# Nanobody substitutions against a nuclear transport factor 2 family protein

The target is a nuclear transport factor 2 family protein from Pseudoalteromonas xiamenensis.

Target sequence: MDNRVAKFVENYNKLSKHELDRLNDMYHWNVRFQDPIHDIEGLDALRGYFSSLYQNLVHINFVVEHYFELEEFVFLYWTMNFRHQKLNGCKDILVSGHSHLVFEGEKVSYHRDYLDLGEMLYEHIPALGWVVKAIKKKASQ

Starting nanobody, numbered sequentially: QVQLVESGGALVQPGGSLRLSCAASGFIFSREGMRWYRQAPGKEREWVAGMFRDGSKASYEDSVKGRFTISRDDARNTVYLQMNSLKPEDTAVYYCNVFYDGRYWGQGTQVTVSS

All structures and binding effects here are computer predictions, not measurements.

## CDR1 and CDR3 near target Arg32

R31E plus Y100K versus the starting nanobody is a tie in predicted binding, so neither is kept. In CDR1, Arg31 has no stable contact, and Glu31 only grazes target Arg32. In CDR3, Tyr100 brushes target Arg32 and Tyr110, while Lys100 brushes just Tyr110. Binder Arg103 gains packing on target Phe73 and binder Phe99 loses its backbone hydrogen bond to target Arg32, changes that may offset each other.

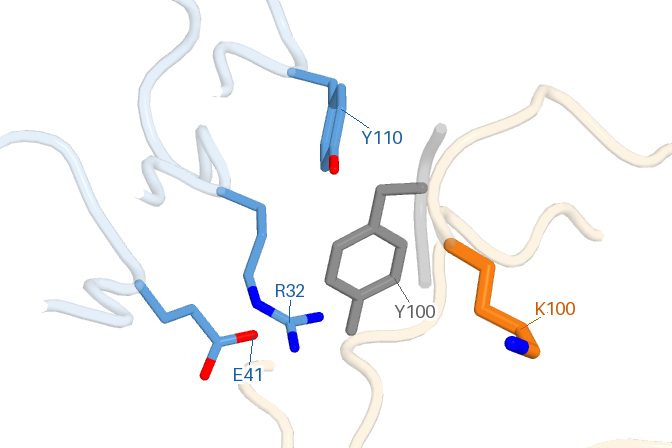
Y100K near target Arg32, Glu41 and Tyr110, with the old side chain in gray, the new one in orange and target residues in blue. These views use one predicted model apiece and draw its polar contacts as dashes; the text goes by what most predictions agree on, which may be fewer bonds.

For R35L, the predicted call is worse, and the start remains the working design. Arg35, in CDR1, packs on target Asn30 and hydrogen-bonds to its backbone. Leucine's side chain cannot donate that bond, a plausible reason why the variant cannot be placed reliably on the target.

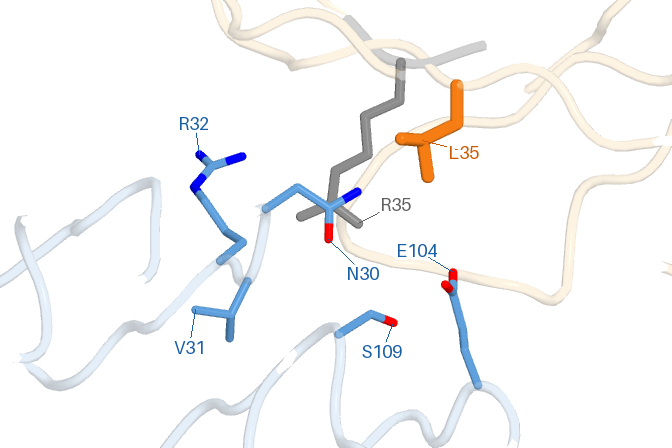
R35L with target Asn30, Arg32 and Glu104.

## CDR2 and CDR3 around target Asp39 and Phe73

The R53H plus D101L variant is predicted to lose affinity and is dropped. Despite lying near positive target Arg32, CDR2's Arg53 forms a salt bridge with target Asp39, packs on it and bonds to its backbone, with another backbone bond to Glu41. CDR3's Asp101 only skims target His100 and Tyr110. No dependable pose emerges. Shorter, mostly neutral histidine seems ill suited to that acidic patch, though Leu101 could share the blame.

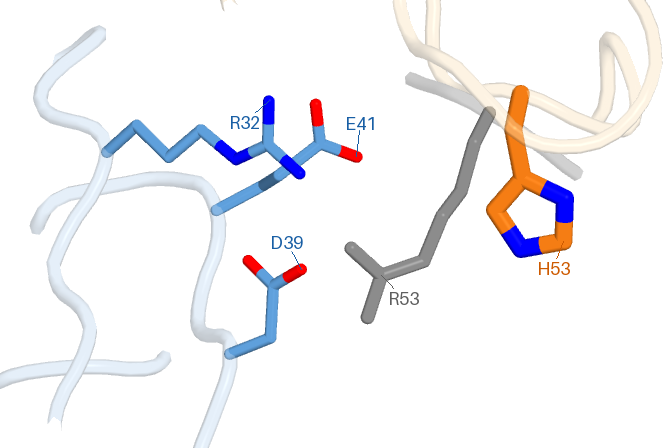
R53H laid onto the earlier design's pose, with target Arg32, Asp39 and Glu41.

Comparing S59D plus D101G with the working design, predicted binding favors the variant, which takes over. In CDR2, Asp59 packs on target Trp29 just as serine does. Gly101 keeps the light contacts with target His100 and Tyr110 and adds one with Arg112. Binder Arg103 gains packing on target Phe73, while binder Arg35 stops packing on target Asn30. Glycine may let CDR3 settle more comfortably, but the two effects cannot be separated.

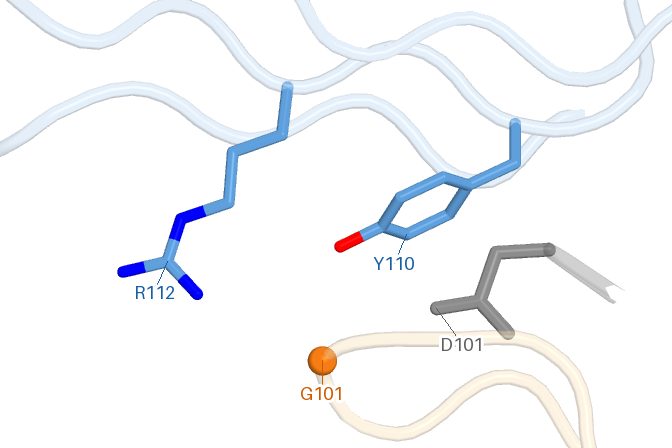
D101G with target Tyr110 and Arg112, the old binder laid onto the new pose.

R53K with R103M gets a prediction of far worse and is discarded. Arg53 now makes salt bridges to both target Asp39 and Glu41. Arg103, in CDR3, pairs with target Glu72 and Glu104 and packs on Phe73 and Val102. The variant has no trustworthy pose. Lysine keeps the charge but lacks arginine's broad hydrogen-bonding head, and methionine has no charge, so both networks may suffer.

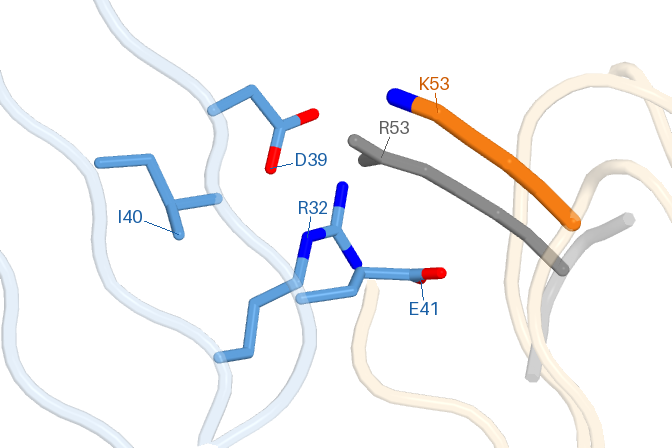
R53K with target Arg32, Asp39, Ile40 and Glu41.

The variant with R103M alone also loses predicted affinity and is not kept. Met103 still packs on target Val102, but both salt bridges and the Phe73 contact disappear, apparently without compensation in this loop. The loss is smaller than with the preceding pair, suggesting that R53K adds its own damage.

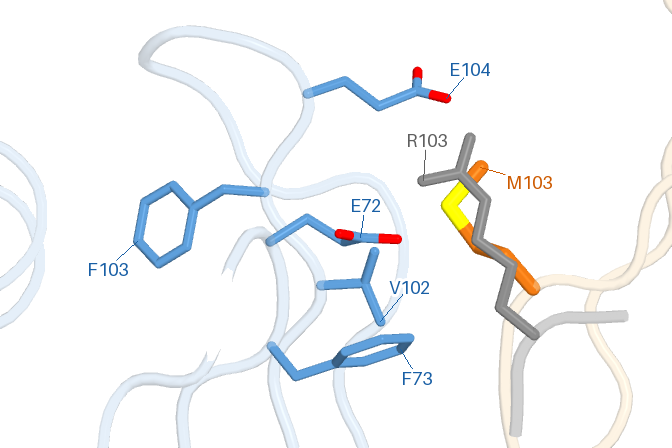
R103M with target Glu72, Phe73, Val102 and Glu104.

## CDR2 beside target Trp29 and Glu41

K57I versus the working design gives the working design a large predicted advantage. Lys57 packs on target Trp29 and, in the starting complex, forms a salt bridge with Asp44 on a target helix. Isoleucine leaves the binding pose uncertain. The site probably suits a flexible chain with a positive tip better than a branched hydrocarbon.

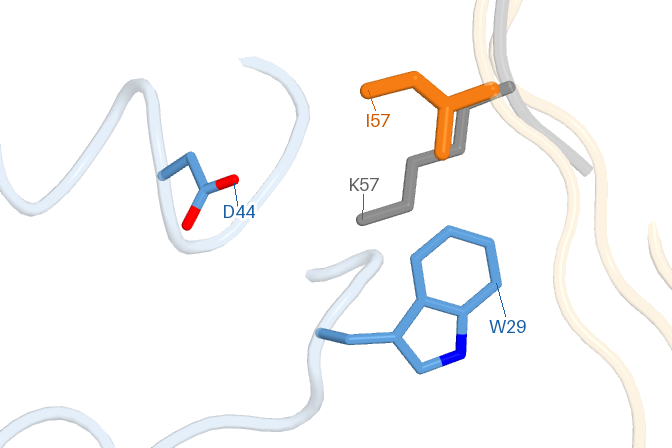
K57I with target Trp29 and Asp44.

For F52Y, the computed verdict is much worse, so phenylalanine stays. Its ring packs on target Trp29, Asn30, Glu41 and Gly42. Tyrosine adds only a hydroxyl, yet no convincing complex results. The likely explanation is a snug site with little room for extra length or polarity.

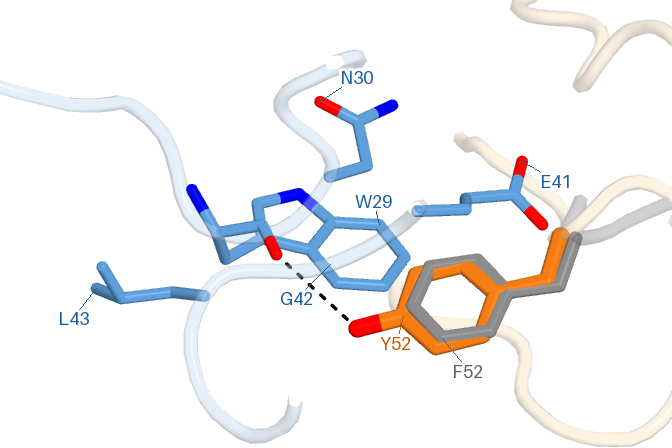
F52Y with target Trp29, Asn30, Glu41 and Gly42.

The R35K plus R53L variant is expected to lose a great deal of affinity and is set aside. It replaces both Arg35, which bonds to the backbone of target Asn30, and Arg53, whose salt bridges to target Asp39 and Glu41 leucine cannot make. Its pose is unresolved, and the loss cannot be divided between the substitutions.

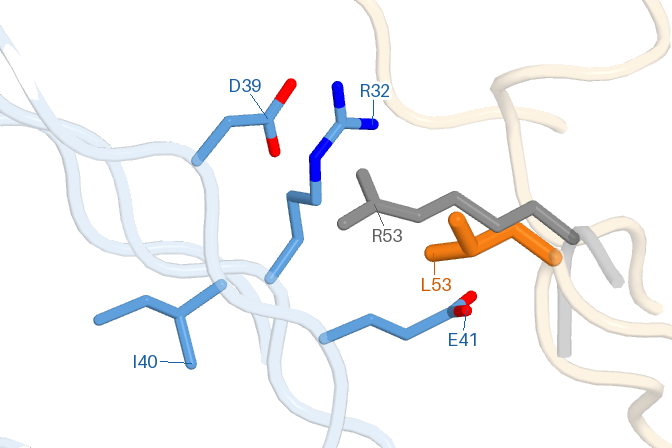
R53L laid onto the earlier design's pose, with target Arg32, Asp39, Ile40 and Glu41.

Weighing A58E against the working design, the predicted advantage goes to the variant, and it is carried forward. Alanine and glutamate alike make only glancing contact with target Trp29, so the contacts do not explain the gain.

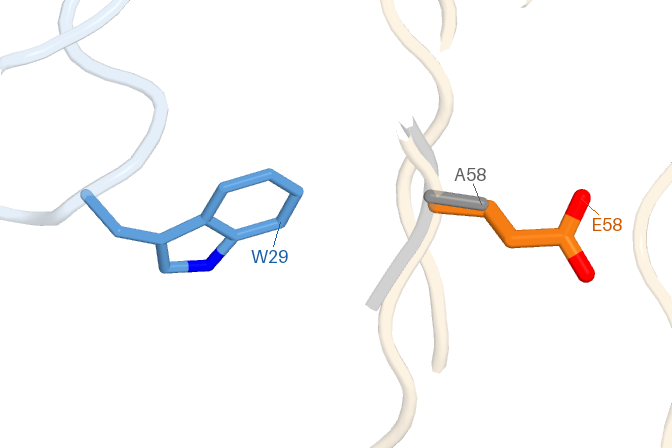
A58E beside target Trp29.

## CDR3 against the target's strands

G102F with R103M is called worse in prediction and is dropped. Gly102 lightly touches target His100 and Tyr110, whereas Phe102 merely brushes Phe73, so the added ring finds little to hold. Met103 again retains only the packing on target Val102. Binder Arg35 trades its bond to target Asn30 for a salt bridge with Glu104, and binder Phe99 loses its backbone bond to target Arg32.

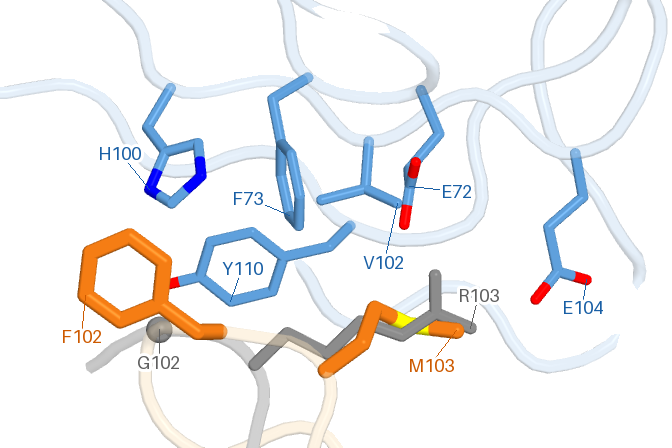
R103M and G102F with target Glu72, Phe73, His100, Val102, Glu104 and Tyr110.

The R31S plus G101L variant loses modelled affinity and goes no further. Ser31 grazes target Arg32 as arginine does. Gly101 skims target Gln34, Tyr110, Arg112 and Tyr114, but Leu101 holds no lasting contact. Binder Arg35 gains a salt bridge to target Glu104. However, binder Phe99 loses its contacts with target Arg32 and Val102, and binder Arg103 its bridge to target Glu72. Bulk at 101 may displace the loop, though this pair cannot establish that.

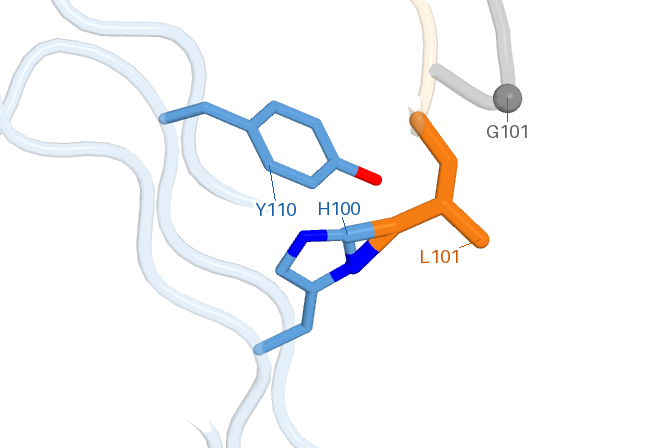
G101L with target His100 and Tyr110, the old binder laid onto the new pose.

For F99L plus R103M versus the working design, predicted binding favors the variant, which becomes the new working design. Leu99 keeps phenylalanine's packing on target Ser109 and Tyr110 but gives up Val102 and the backbone bond to Arg32. Met103 lacks arginine's salt bridges and Phe73 contact, and packs on target Val102 and Glu104.

The surroundings shift too. Binder Arg31 and Gly101 gain backbone hydrogen bonds to target Arg32 and His100, respectively. Binder Arg35 switches from target Asn30 to a salt bridge with Glu104, on which framework Tyr37 no longer packs. Since R103M alone is unfavorable in an earlier background, the smaller Leu99 may let the loop reseat in a way that suits methionine. F99L is never tested alone.

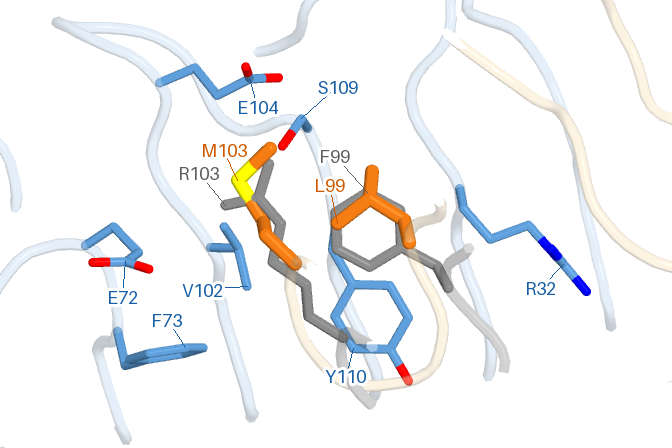
F99L and R103M with target Arg32, Val102, Glu104, Ser109 and Tyr110.

## The CDR2 and CDR3 contacts and their edges

For F52R with D59S, the prediction is far worse, and both are rejected. Phe52 packs across target Trp29, Asn30, Glu41 and Gly42, and Asp59 rests on Trp29. The variant yields no credible pose. Serine already packs on Trp29 in the starting design, so suspicion falls mainly on putting a long, charged arginine in the ring's place.

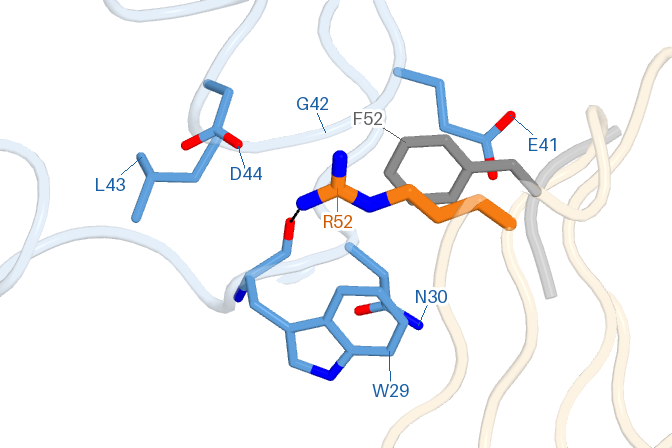
F52R with target Trp29, Asn30, Glu41, Gly42 and Asp44.

The E58K plus G101D variant has lower predicted affinity and is not adopted. Lys58 grazes target Trp29 just as glutamate does. Asp101 loses glycine's backbone bond to target His100 and only skims His100, Tyr110 and Arg112, while binder Arg31 loses its bond to target Arg32. This fits a preference for glycine at 101, although the charge reversal at 58 may contribute.

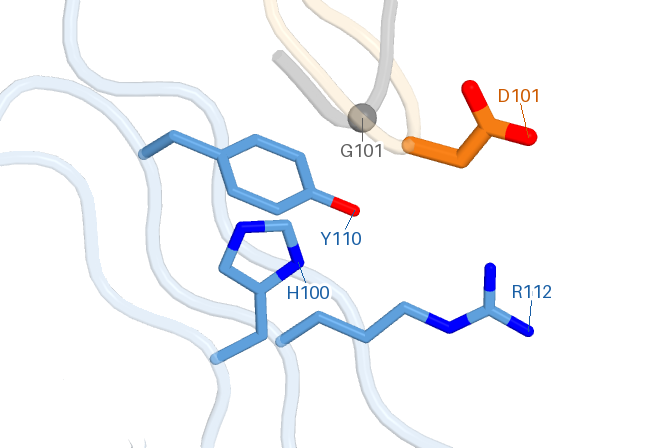
G101D with target His100, Tyr110 and Arg112.

Y100I against the working design comes out ahead in predicted binding and is kept. Neither residue makes a persistent contact with the target. An effect on CDR3's shape is possible, but the contacts offer no explanation.

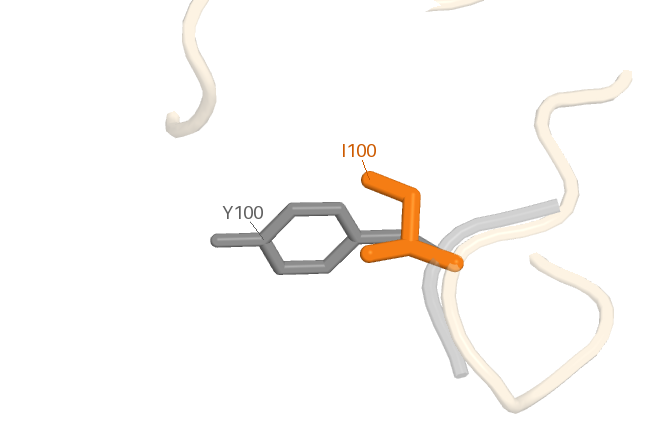
Y100I, with no target residue close enough to be drawn.

For M51V, the predicted call is no real difference, and methionine stays. This CDR2 residue lightly touches target Trp29 and Glu41, and valine keeps only the Trp29 contact. Such marginal contacts apparently matter little.

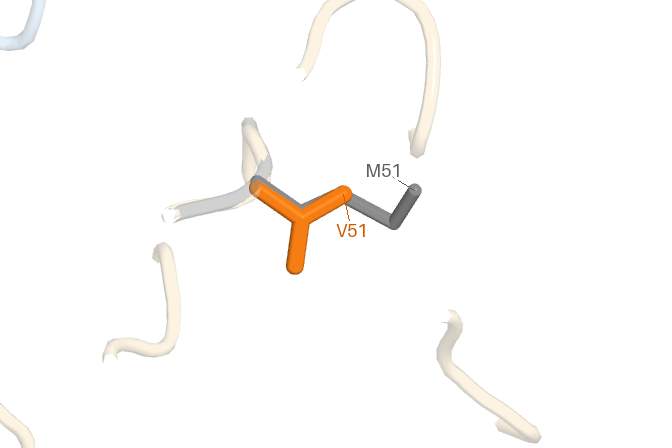
M51V, with no target residue near enough to show.

The M51L plus L99K variant is predicted to lose affinity sharply and is discarded. Leu51 loses methionine's faint contacts. Leu99 packs on target Val102, Ser109 and Tyr110, whereas Lys99 keeps only Ser109 and forms a salt bridge with Glu104. Binder Arg35 loses its own bridge to that glutamate, and binder Arg31 its bond to target Arg32. Lysine probably sacrifices packing while competing for an acid that already has a partner, though M51L is not tested separately.

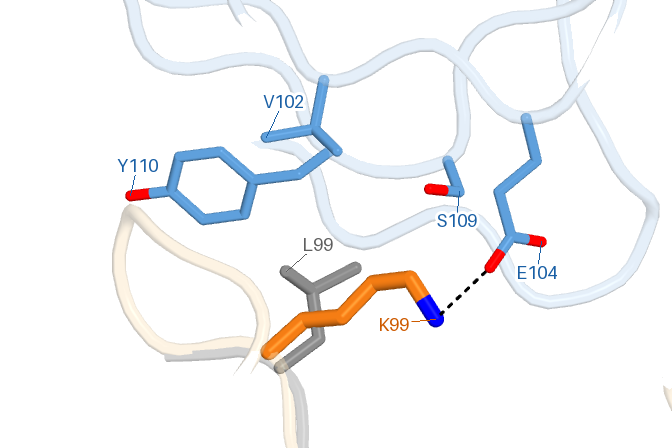
L99K with target Val102, Glu104, Ser109 and Tyr110.

## What this target wants from a binder

The best design carries A58E, S59D, F99L, Y100I, D101G and R103M. It is predicted to bind far better than the start, with a confidently modelled interface.

Final sequence: QVQLVESGGALVQPGGSLRLSCAASGFIFSREGMRWYRQAPGKEREWVAGMFRDGSKEDYEDSVKGRFTISRDDARNTVYLQMNSLKPEDTAVYYCNVLIGGMYWGQGTQVTVSS

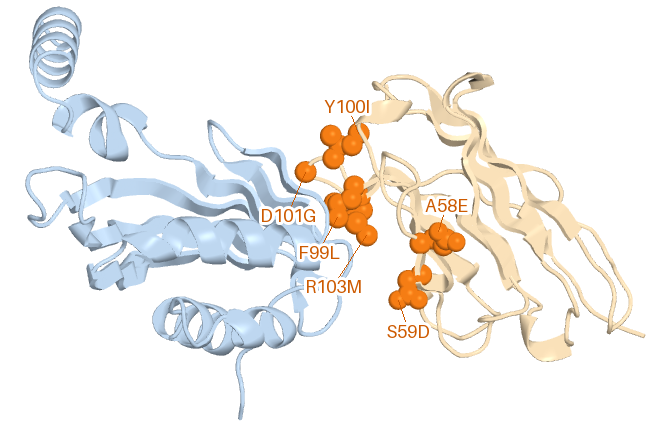
The final complex, with the target pale blue, the binder pale orange and side chains that differ from the start as orange spheres.

The predictions favor long, positive side chains facing the target's acids: Arg53 at Asp39 and Glu41, Lys57 at Asp44, and Arg35 at Glu104. They also favor Phe52 against the target patch of Trp29, Asn30, Glu41 and Gly42. Three unvaried binder residues add support: Glu32 pairs with target Arg32, Tyr37 hydrogen-bonds to target Glu104, and Trp47 packs on target Trp29.

In CDR3, the favored combination is nonpolar Leu99 and Met103 around target Val102, with Gly101 making a backbone bond to target His100. Glu58 and Ile100 help for reasons the contacts leave open, and Asp59 improves predicted binding only as tested, together with Gly101.

The predictions argue against replacing binder residues 35, 52, 53 or 57, where even variants with conservative changes at the first three fare badly. They also disfavor the tested variants with a charge at 99, a side chain at 101, or Met103 alongside Phe99.